The target is a four helix bundle protein from Bdellovibrionales: MIEKFDAFVLAKEFYDKSKYLKLPPFLKDQLLRASSSIALNLAEGSGKRTLEDQRRFYSIAFGSLRECQAILMLENINDPNLIKMADRLGAMLFKLSRSKTEKTDRKQ

The starting binder is a 122-residue nanobody: QVQLQESGGGLVQAGGSLRLSCAASGNTSSILVTGWYRQAPGKEREFVASILSGGFIFYADSVKGRFTISRDNAKNTVYLQMNSLKPEDTAVYYCAVNLKRLSIYPEEMDYWGQGTQVTVSS

Computed backbone of the complex, before any changes:
Amino acid sequence: MIEKFDAFVLAKEFYDKSKYLKLPPFLKDQLLRASSSIALNLAEGSGKRTLEDQRRFYSIAFGSLRECQAILMLENINDPNLIKMADRLGAMLFKLSRSKTEKTDRKQ
Amino acid sequence: QVQLQESGGGLVQAGGSLRLSCAASGNTSSILVTGWYRQAPGKEREFVASILSGGFIFYADSVKGRFTISRDNAKNTVYLQMNSLKPEDTAVYYCAVNLKRLSIYPEEMDYWGQGTQVTVSS
Repeated sequence: MIEKFDAFVLAKEFYDKSKYLKLPPFLKDQLLRASSSIALNLAEGSGKRTLEDQRRFYSIAFGSLRECQAILMLENINDPNLIKMADRLGAMLFKLSRSKTEKTDRKQ
Repeated sequence: QVQLQESGGGLVQAGGSLRLSCAASGNTSSILVTGWYRQAPGKEREFVASILSGGFIFYADSVKGRFTISRDNAKNTVYLQMNSLKPEDTAVYYCAVNLKRLSIYPEEMDYWGQGTQVTVSS
């Protein structure tokens, strides 16, 4: 079962694999910036003191993952390992970004 | 405004070590990430290592295990310890910071130092 540390490891692995995709130069650049953003925002969010700050960075990471998925869909990338990694990472980021909507923050 | 000053470069034989320093002044409390980059002659500037304000560290694959980035918050200084140096590590080394967004890409960094030359002879 995957934890927050596992989300970062998966994000880094996704970024590393994205480097080797054959894409038009503009989309390759966009994919690498978006995929690296996932890992960076996961790492920064995990170090924040408040749950509100953590969620802010995790939400940015989730948006970056969605951007990556859109690029892969636009270019018909059918690498099954990469697609599974993105799906798994998306599920983890969705939970991390919304886990605090109930009552863990004193103020919204 | 952040000002960055690198130091610690020089000439060293292959297998040797150097420690680079990046001293920051100005609005240093707003720094989200500090990174080291290098540029060899005729090549594009490339990422080497970074440390996020939360303490997380990332390395380029080519230097992992040989280079160590660290930070002294009291001195507003970030270090790059370079061990097991190879001739292909020869480059001008730059430090750079972002205040506005998290990125490791050179084109997205907000402020740069002037660079320090590292030359590794065989």

All structures and binding effects described here are inferred by computation, not observed in experiments. Residues are numbered sequentially along each chain, not by an antibody scheme.

The site lies on the target's helices. Target Phe8, Leu40, Ala43 and Phe57 offer nonpolar surface, while Arg33 and Glu44 supply charges. The nanobody's CDR2 loop gathers around target Leu40, Ala43 and Glu44, and its CDR3 loop stretches from that patch to Arg33. Each variant is made from, and compared with, the best design so far, called the reference.

The first edit is Glu108Ile, in CDR3, where the binder's glutamate lies against target Arg33 and forms a salt bridge with it. The change is predicted to impair binding severely, so the starting design remains the reference. No reliable bound arrangement emerges, which leaves the new contacts unknown. A likely cause is that isoleucine cannot pair with the arginine's positive charge.

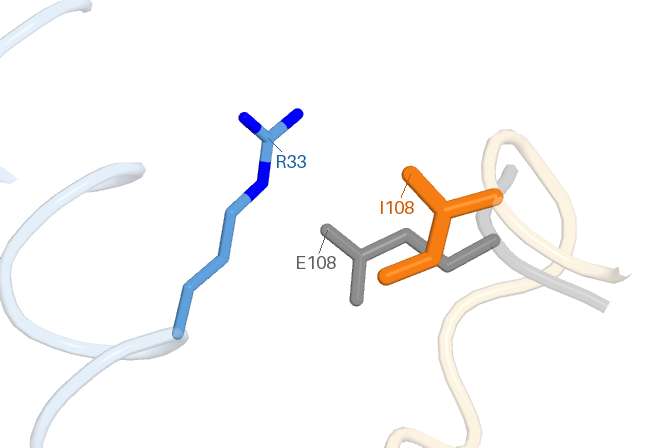
Glu108Ile is shown with target Arg33, with the old side chain gray, the new one orange and target residues blue, as in all the close-ups. Each close-up shows one of several predicted models, with close polar atoms joined by dashes; some don't hold up in repeat predictions, and the text doesn't count them.

Leu52Val shortens a CDR2 side chain that rests on target Leu40, Ala43 and Glu44. The modelled interface deteriorates sharply, and Leu52 stays. The variant cannot be placed on the target with confidence. Valine is still hydrophobic, but it branches nearer the backbone and probably fails to reach the surface that leucine covers.

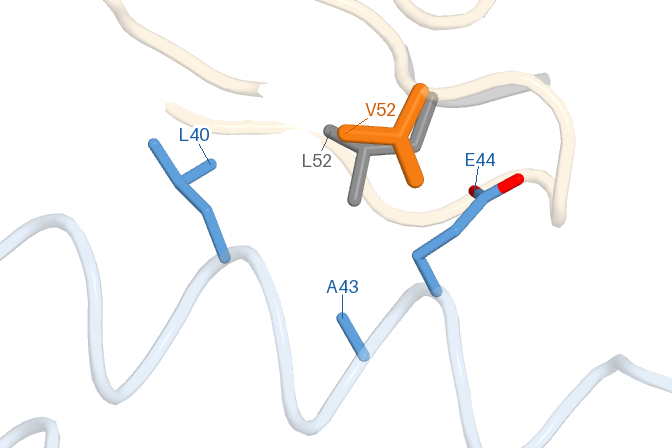
Leu52Val is shown with target Leu40, Ala43 and Glu44.

Tyr105Leu replaces a CDR3 tyrosine that touches target Leu32 and Arg33 and hydrogen bonds to target Tyr15 and the backbone of Leu32. The edit is computed to be unfavorable and is dropped. The position of the binder becomes uncertain. Leucine removes both the aromatic ring and the hydroxyl, so this variant alone cannot tell us which matters.

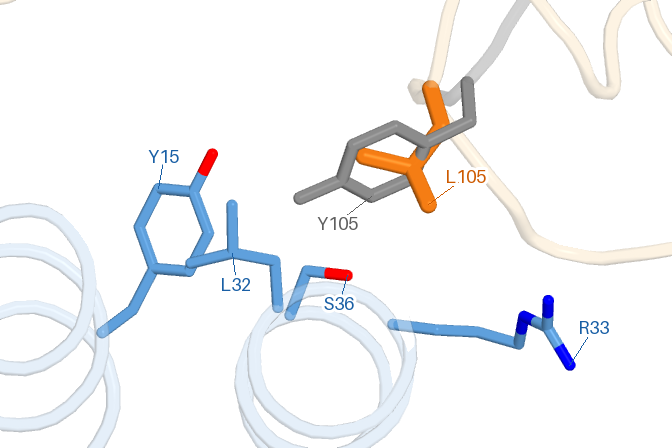
Tyr105Leu is shown with target Tyr15, Leu32, Arg33 and Ser36.

Tyr105Val puts a smaller side chain in place of the same tyrosine, beside target Tyr15, Leu32 and Arg33. This is predicted to be very damaging, and the reference is unchanged. Again there is no dependable model of the complex. Valine lacks the ring and hydroxyl and has less reach than leucine, which may explain the larger penalty.

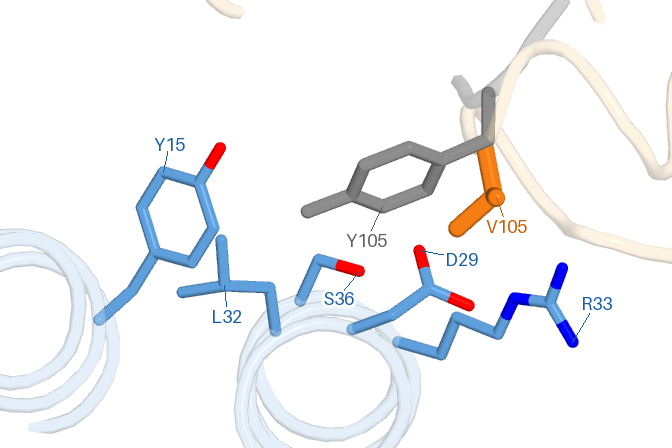
Tyr105Val is shown with target Tyr15, Asp29, Leu32, Arg33 and Ser36.

Leu102Val trims a CDR3 residue that sits among target Leu40, Asn41, Glu44 and Phe57. The modelled interface improves, and this variant becomes the reference. Valine touches the same target residues. Elsewhere, binder Tyr105 loses its hydrogen bond to target Tyr15, binder Glu108 loses its packing against Arg33, and binder Glu107 comes near the like-charged target Asp29. These shifts do not explain the gain, though a compact, less flexible side chain may fit this spot more easily.

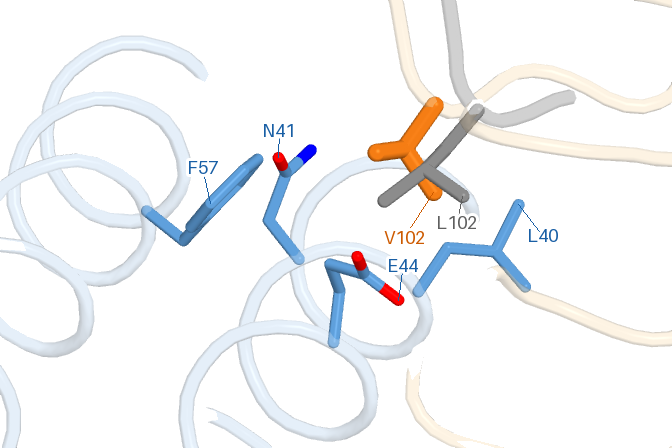
Leu102Val is shown with target Leu40, Asn41, Glu44 and Phe57.

Tyr105Phe removes only the hydroxyl from the tyrosine, which in the new reference leans on target Arg33 and hydrogen bonds to the backbone of target Leu32. The edit is predicted to be tolerated, with essentially no change, so the reference keeps tyrosine. Phenylalanine gives up the hydrogen bond but stays against Arg33, while binder Leu52 and Glu108 regain packing with target Ala43 and Arg33, respectively. Alongside the leucine and valine results, this suggests that the flat ring matters more than the hydroxyl.

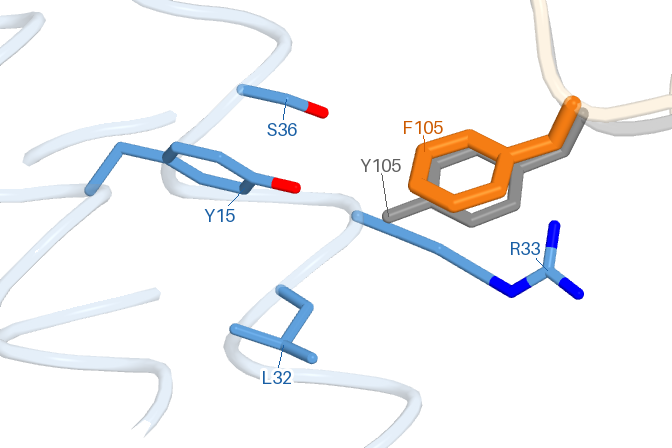
Tyr105Phe is shown with target Tyr15, Leu32, Arg33 and Ser36.

Phe56Ile exchanges a CDR2 ring, now in contact with target Phe8 and Ala43, for a branched aliphatic group. The result is computed to be strongly unfavorable, and Phe56 is retained. The binder has no well-defined placement. Hydrophobicity alone seems insufficient here, perhaps because it takes a broad ring to span those target residues.

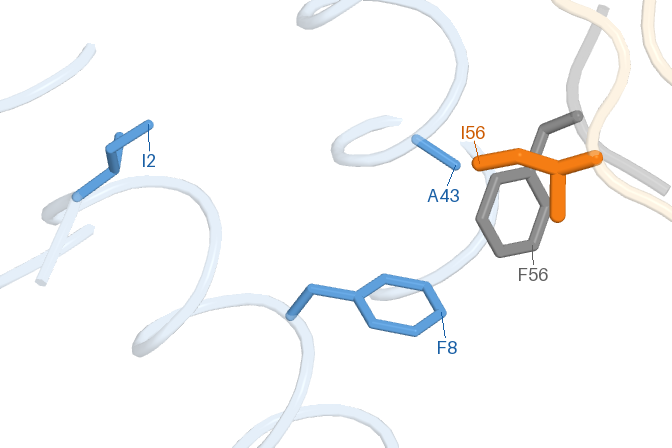
Phe56Ile is shown with target Ile2, Phe8 and Ala43.

Leu32Asn alters the binder's own Leu32, a CDR1 residue that touches target Phe57. It is predicted to impair binding greatly and is set aside. The modelled complex is too uncertain to read contacts from. Asparagine is close to leucine in size, but its polar amide is probably a poor partner for the phenyl ring.

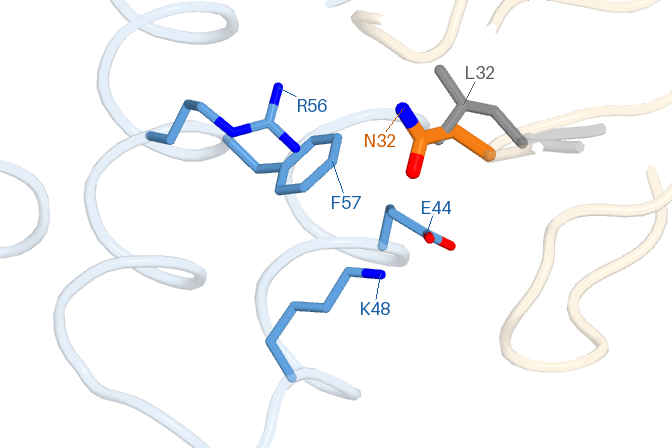
Binder Leu32Asn is shown with target Glu44, Lys48, Arg56 and Phe57.

Phe56Asp introduces a negative charge where the CDR2 ring meets target Phe8 and Ala43. The modelled interface deteriorates markedly, leaving the reference as it is. No trustworthy binding geometry is found. Aspartate offers little nonpolar surface, and stripping water from its carboxylate to bury it here would probably be costly.

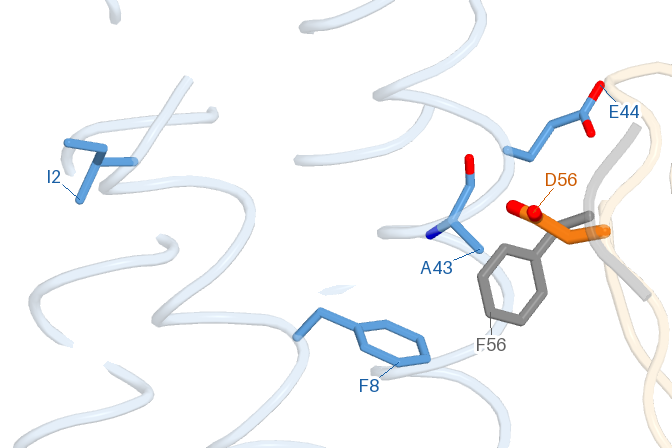
Phe56Asp is shown with target Ile2, Phe8, Ala43 and Glu44.

Phe56Val places a small hydrophobic residue at that same contact with target Phe8 and Ala43. The edit is computed to be unfavorable and is not kept. Valine still meets Ala43 but no longer reaches Phe8, supporting the idea that the ring's span matters. The contacts do not explain why it suffers less than isoleucine.

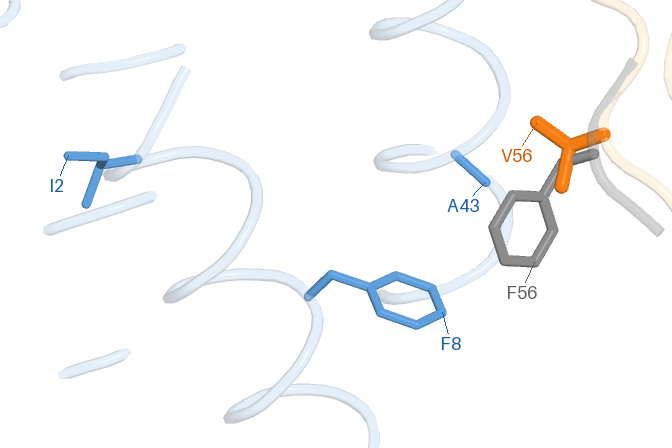
Phe56Val is shown with target Ile2, Phe8 and Ala43.

Gly54Leu adds a side chain to a CDR2 position that makes a backbone hydrogen bond to target Glu44. This is predicted to be highly damaging, and the edit is discarded. The variant cannot be positioned reliably. With the loop's backbone so near the target helix, there may be too little room for something as large as leucine.

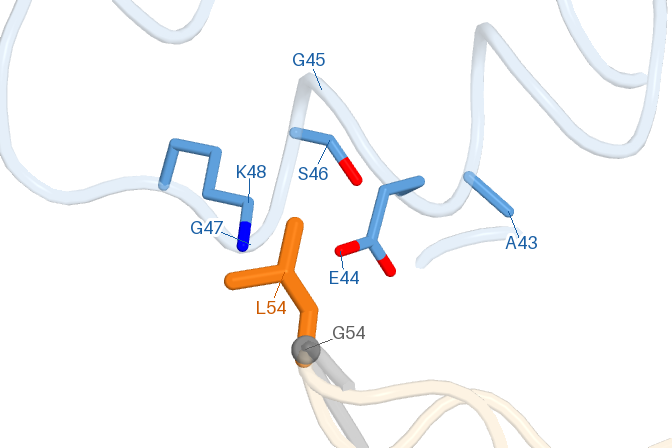
Gly54Leu, laid onto the reference's pose, is shown with target Ala43, Glu44, Gly45, Ser46, Gly47 and Lys48.

Phe58Val shrinks another CDR2 aromatic residue, which in the reference lies against target Leu40. The edit is predicted to improve binding and joins Leu102Val in the reference. Valine only grazes Leu40, and binder Glu107 is no longer close to target Asp29. Relief of that repulsion may help, or removing the ring may let its neighbors settle better. The same substitution thus has opposite outcomes at positions 56 and 58.

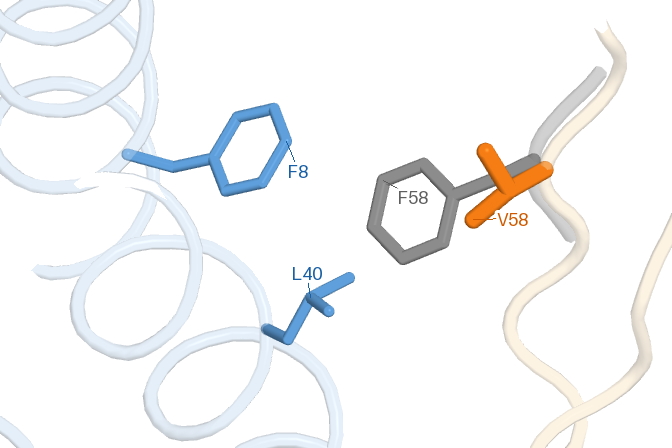
Phe58Val is shown with target Phe8 and Leu40.

Gly54Ala adds a methyl group to the glycine whose backbone bonds to target Glu44. It is predicted to be advantageous, and the reference now carries Gly54Ala+Phe58Val+Leu102Val. Alanine preserves the hydrogen bond and also nestles against target Glu44 and Gly47. Because Gly47 has no side chain, it plausibly leaves a shallow hollow that accepts a methyl group but not a leucine.

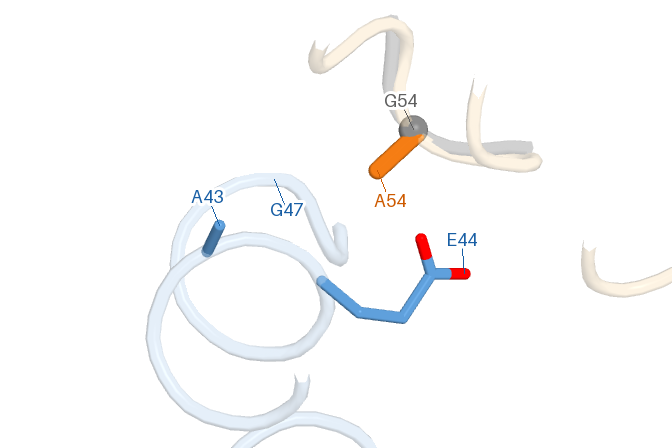
Gly54Ala is shown with target Ala43, Glu44 and Gly47.

Leu32Asn is tried on this updated reference, where the CDR1 leucine still contacts target Phe57. Once more it is computed to be strongly unfavorable, and leucine stays. This time the contacts can be read: asparagine remains against Phe57, but CDR3 engages differently. Binder Lys100 gains a backbone hydrogen bond to target Arg56, and binder Arg101 hydrogen bonds to target Ser37 and touches Ile60. Meanwhile binder Val102 loses target Asn41 and Phe57, and binder Ile104 loses target Leu40. The added contacts apparently cannot make up for poorer packing at the center.

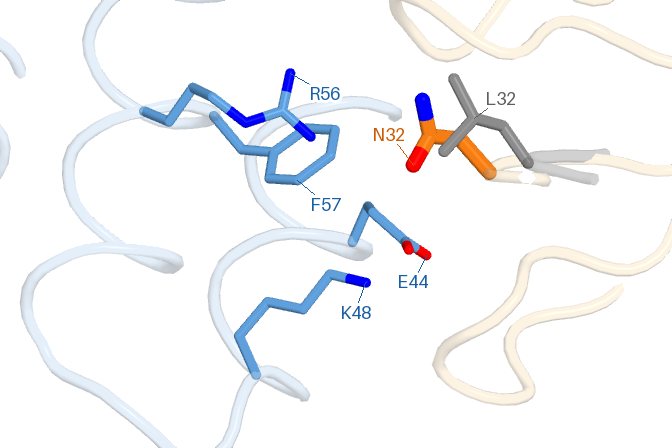
Binder Leu32Asn, made on the updated reference, is shown with target Glu44, Lys48, Arg56 and Phe57.

Val102Pro changes the CDR3 valine lodged among target Leu40, Asn41, Glu44 and Phe57. The modelled interface deteriorates greatly, so Val102 is kept. Proline holds on to Leu40 and Asn41 but loses Glu44 and Phe57, and binder Ile104 parts from Leu40. Although similar to valine in size, proline restricts the backbone and probably bends the loop away from its better fit.

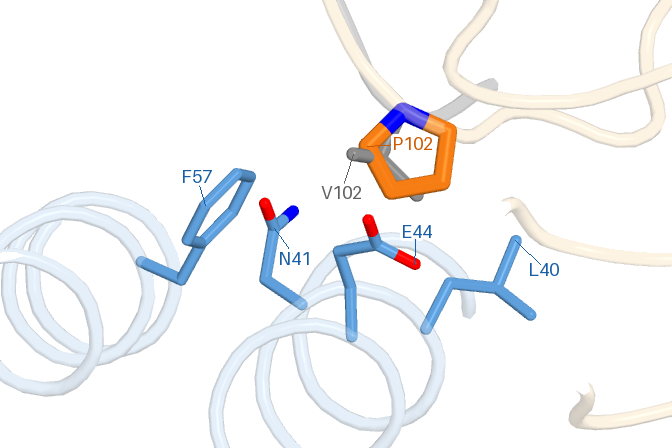
Val102Pro is shown with target Leu40, Asn41, Glu44 and Phe57.

Leu52Glu puts an acid in place of the CDR2 leucine that now covers target Leu40 and Glu44. The edit is predicted to be severely damaging and is not carried forward. It yields no convincing bound structure. A carboxylate here would face both a nonpolar leucine and another negative charge, so poor packing and repulsion are both plausible causes.

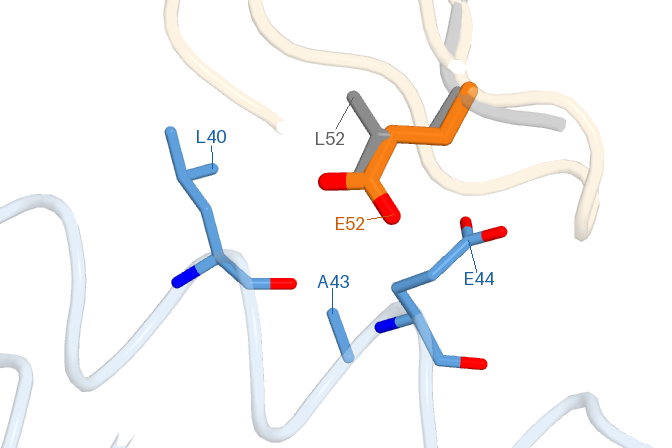
Leu52Glu, laid onto the reference's pose, is shown with target Leu40, Ala43 and Glu44.

Ser53Phe enlarges a CDR2 residue whose backbone hydrogen bonds to target Glu44. This is computed to be highly unfavorable, and serine remains. The binder shifts on the target, the hydrogen bond disappears, and the ring only brushes target Glu44 and Lys48. Binder Ile104 also loses its contact with target Leu40. The extra bulk seems to displace the binder without finding a useful surface of its own.

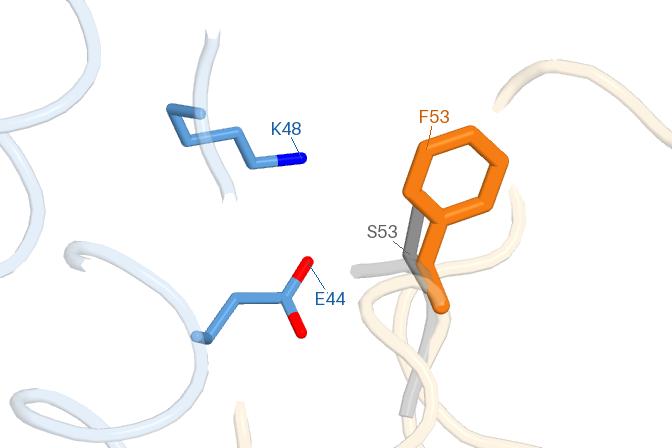
Ser53Phe is shown with target Glu44 and Lys48.

Ser53Ile substitutes a branched hydrophobic residue for the same serine beside target Glu44. It is predicted to impair binding substantially, and the reference stands. Where this variant would sit is unresolved. As with phenylalanine, a larger nonpolar group may keep the loop's backbone from approaching Glu44.

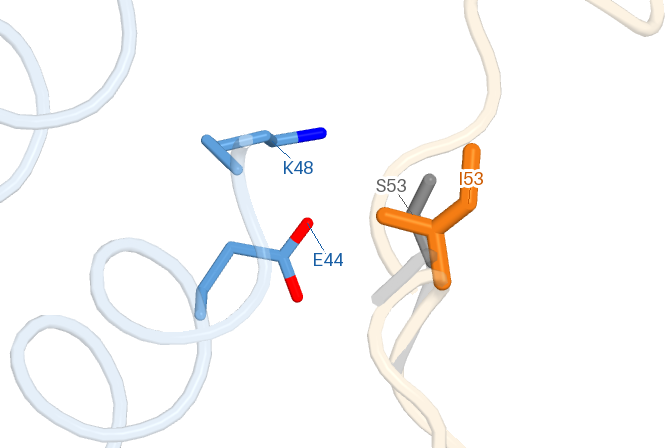
Ser53Ile is shown with target Glu44 and Lys48.

The best design overall is Gly54Ala+Phe58Val+Leu102Val. It is predicted to bind far better than the starting nanobody, although confidence in its modelled interface is only moderate.

Its sequence is: QVQLQESGGGLVQAGGSLRLSCAASGNTSSILVTGWYRQAPGKEREFVASILSAGFIVYADSVKGRFTISRDNAKNTVYLQMNSLKPEDTAVYYCAVNLKRVSIYPEEMDYWGQGTQVTVSS

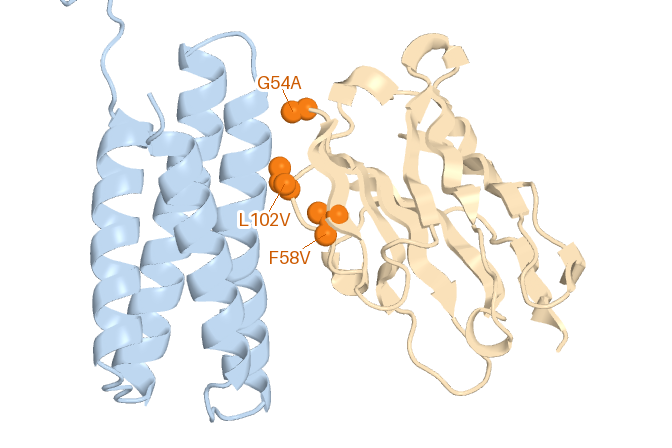
The whole final complex is shown with the target pale blue, the binder pale orange and the side chains of Gly54Ala+Phe58Val+Leu102Val as orange spheres.

For this target, the predictions favor closely fitted hydrophobic side chains around target Leu40 and Phe57. Binder Leu52 covers Leu40 and Glu44, binder Phe56 spans Phe8, Leu40 and Ala43, and binder Leu32 meets Phe57. At binder position 102, valine is preferred to leucine or proline. Binder Ile104 is never edited, but several poor variants lose its contact with Leu40. Position 58 contributes little direct contact in the best design and fares better with valine than with a ring.

Around target Glu44, the predictions favor small residues that allow backbone hydrogen bonds: serine at binder position 53 and alanine at 54. At target Arg33 they favor an aromatic ring at binder position 105 and a glutamate at 108, with the untested Glu107 also forming a salt bridge. The changes they argue against are bulk at 53 or 54, a polar or charged group at binder 32, 52 or 56, a shorter side chain at 52, proline at 102, loss of the ring at 56 or 105, and loss of the negative charge at 108.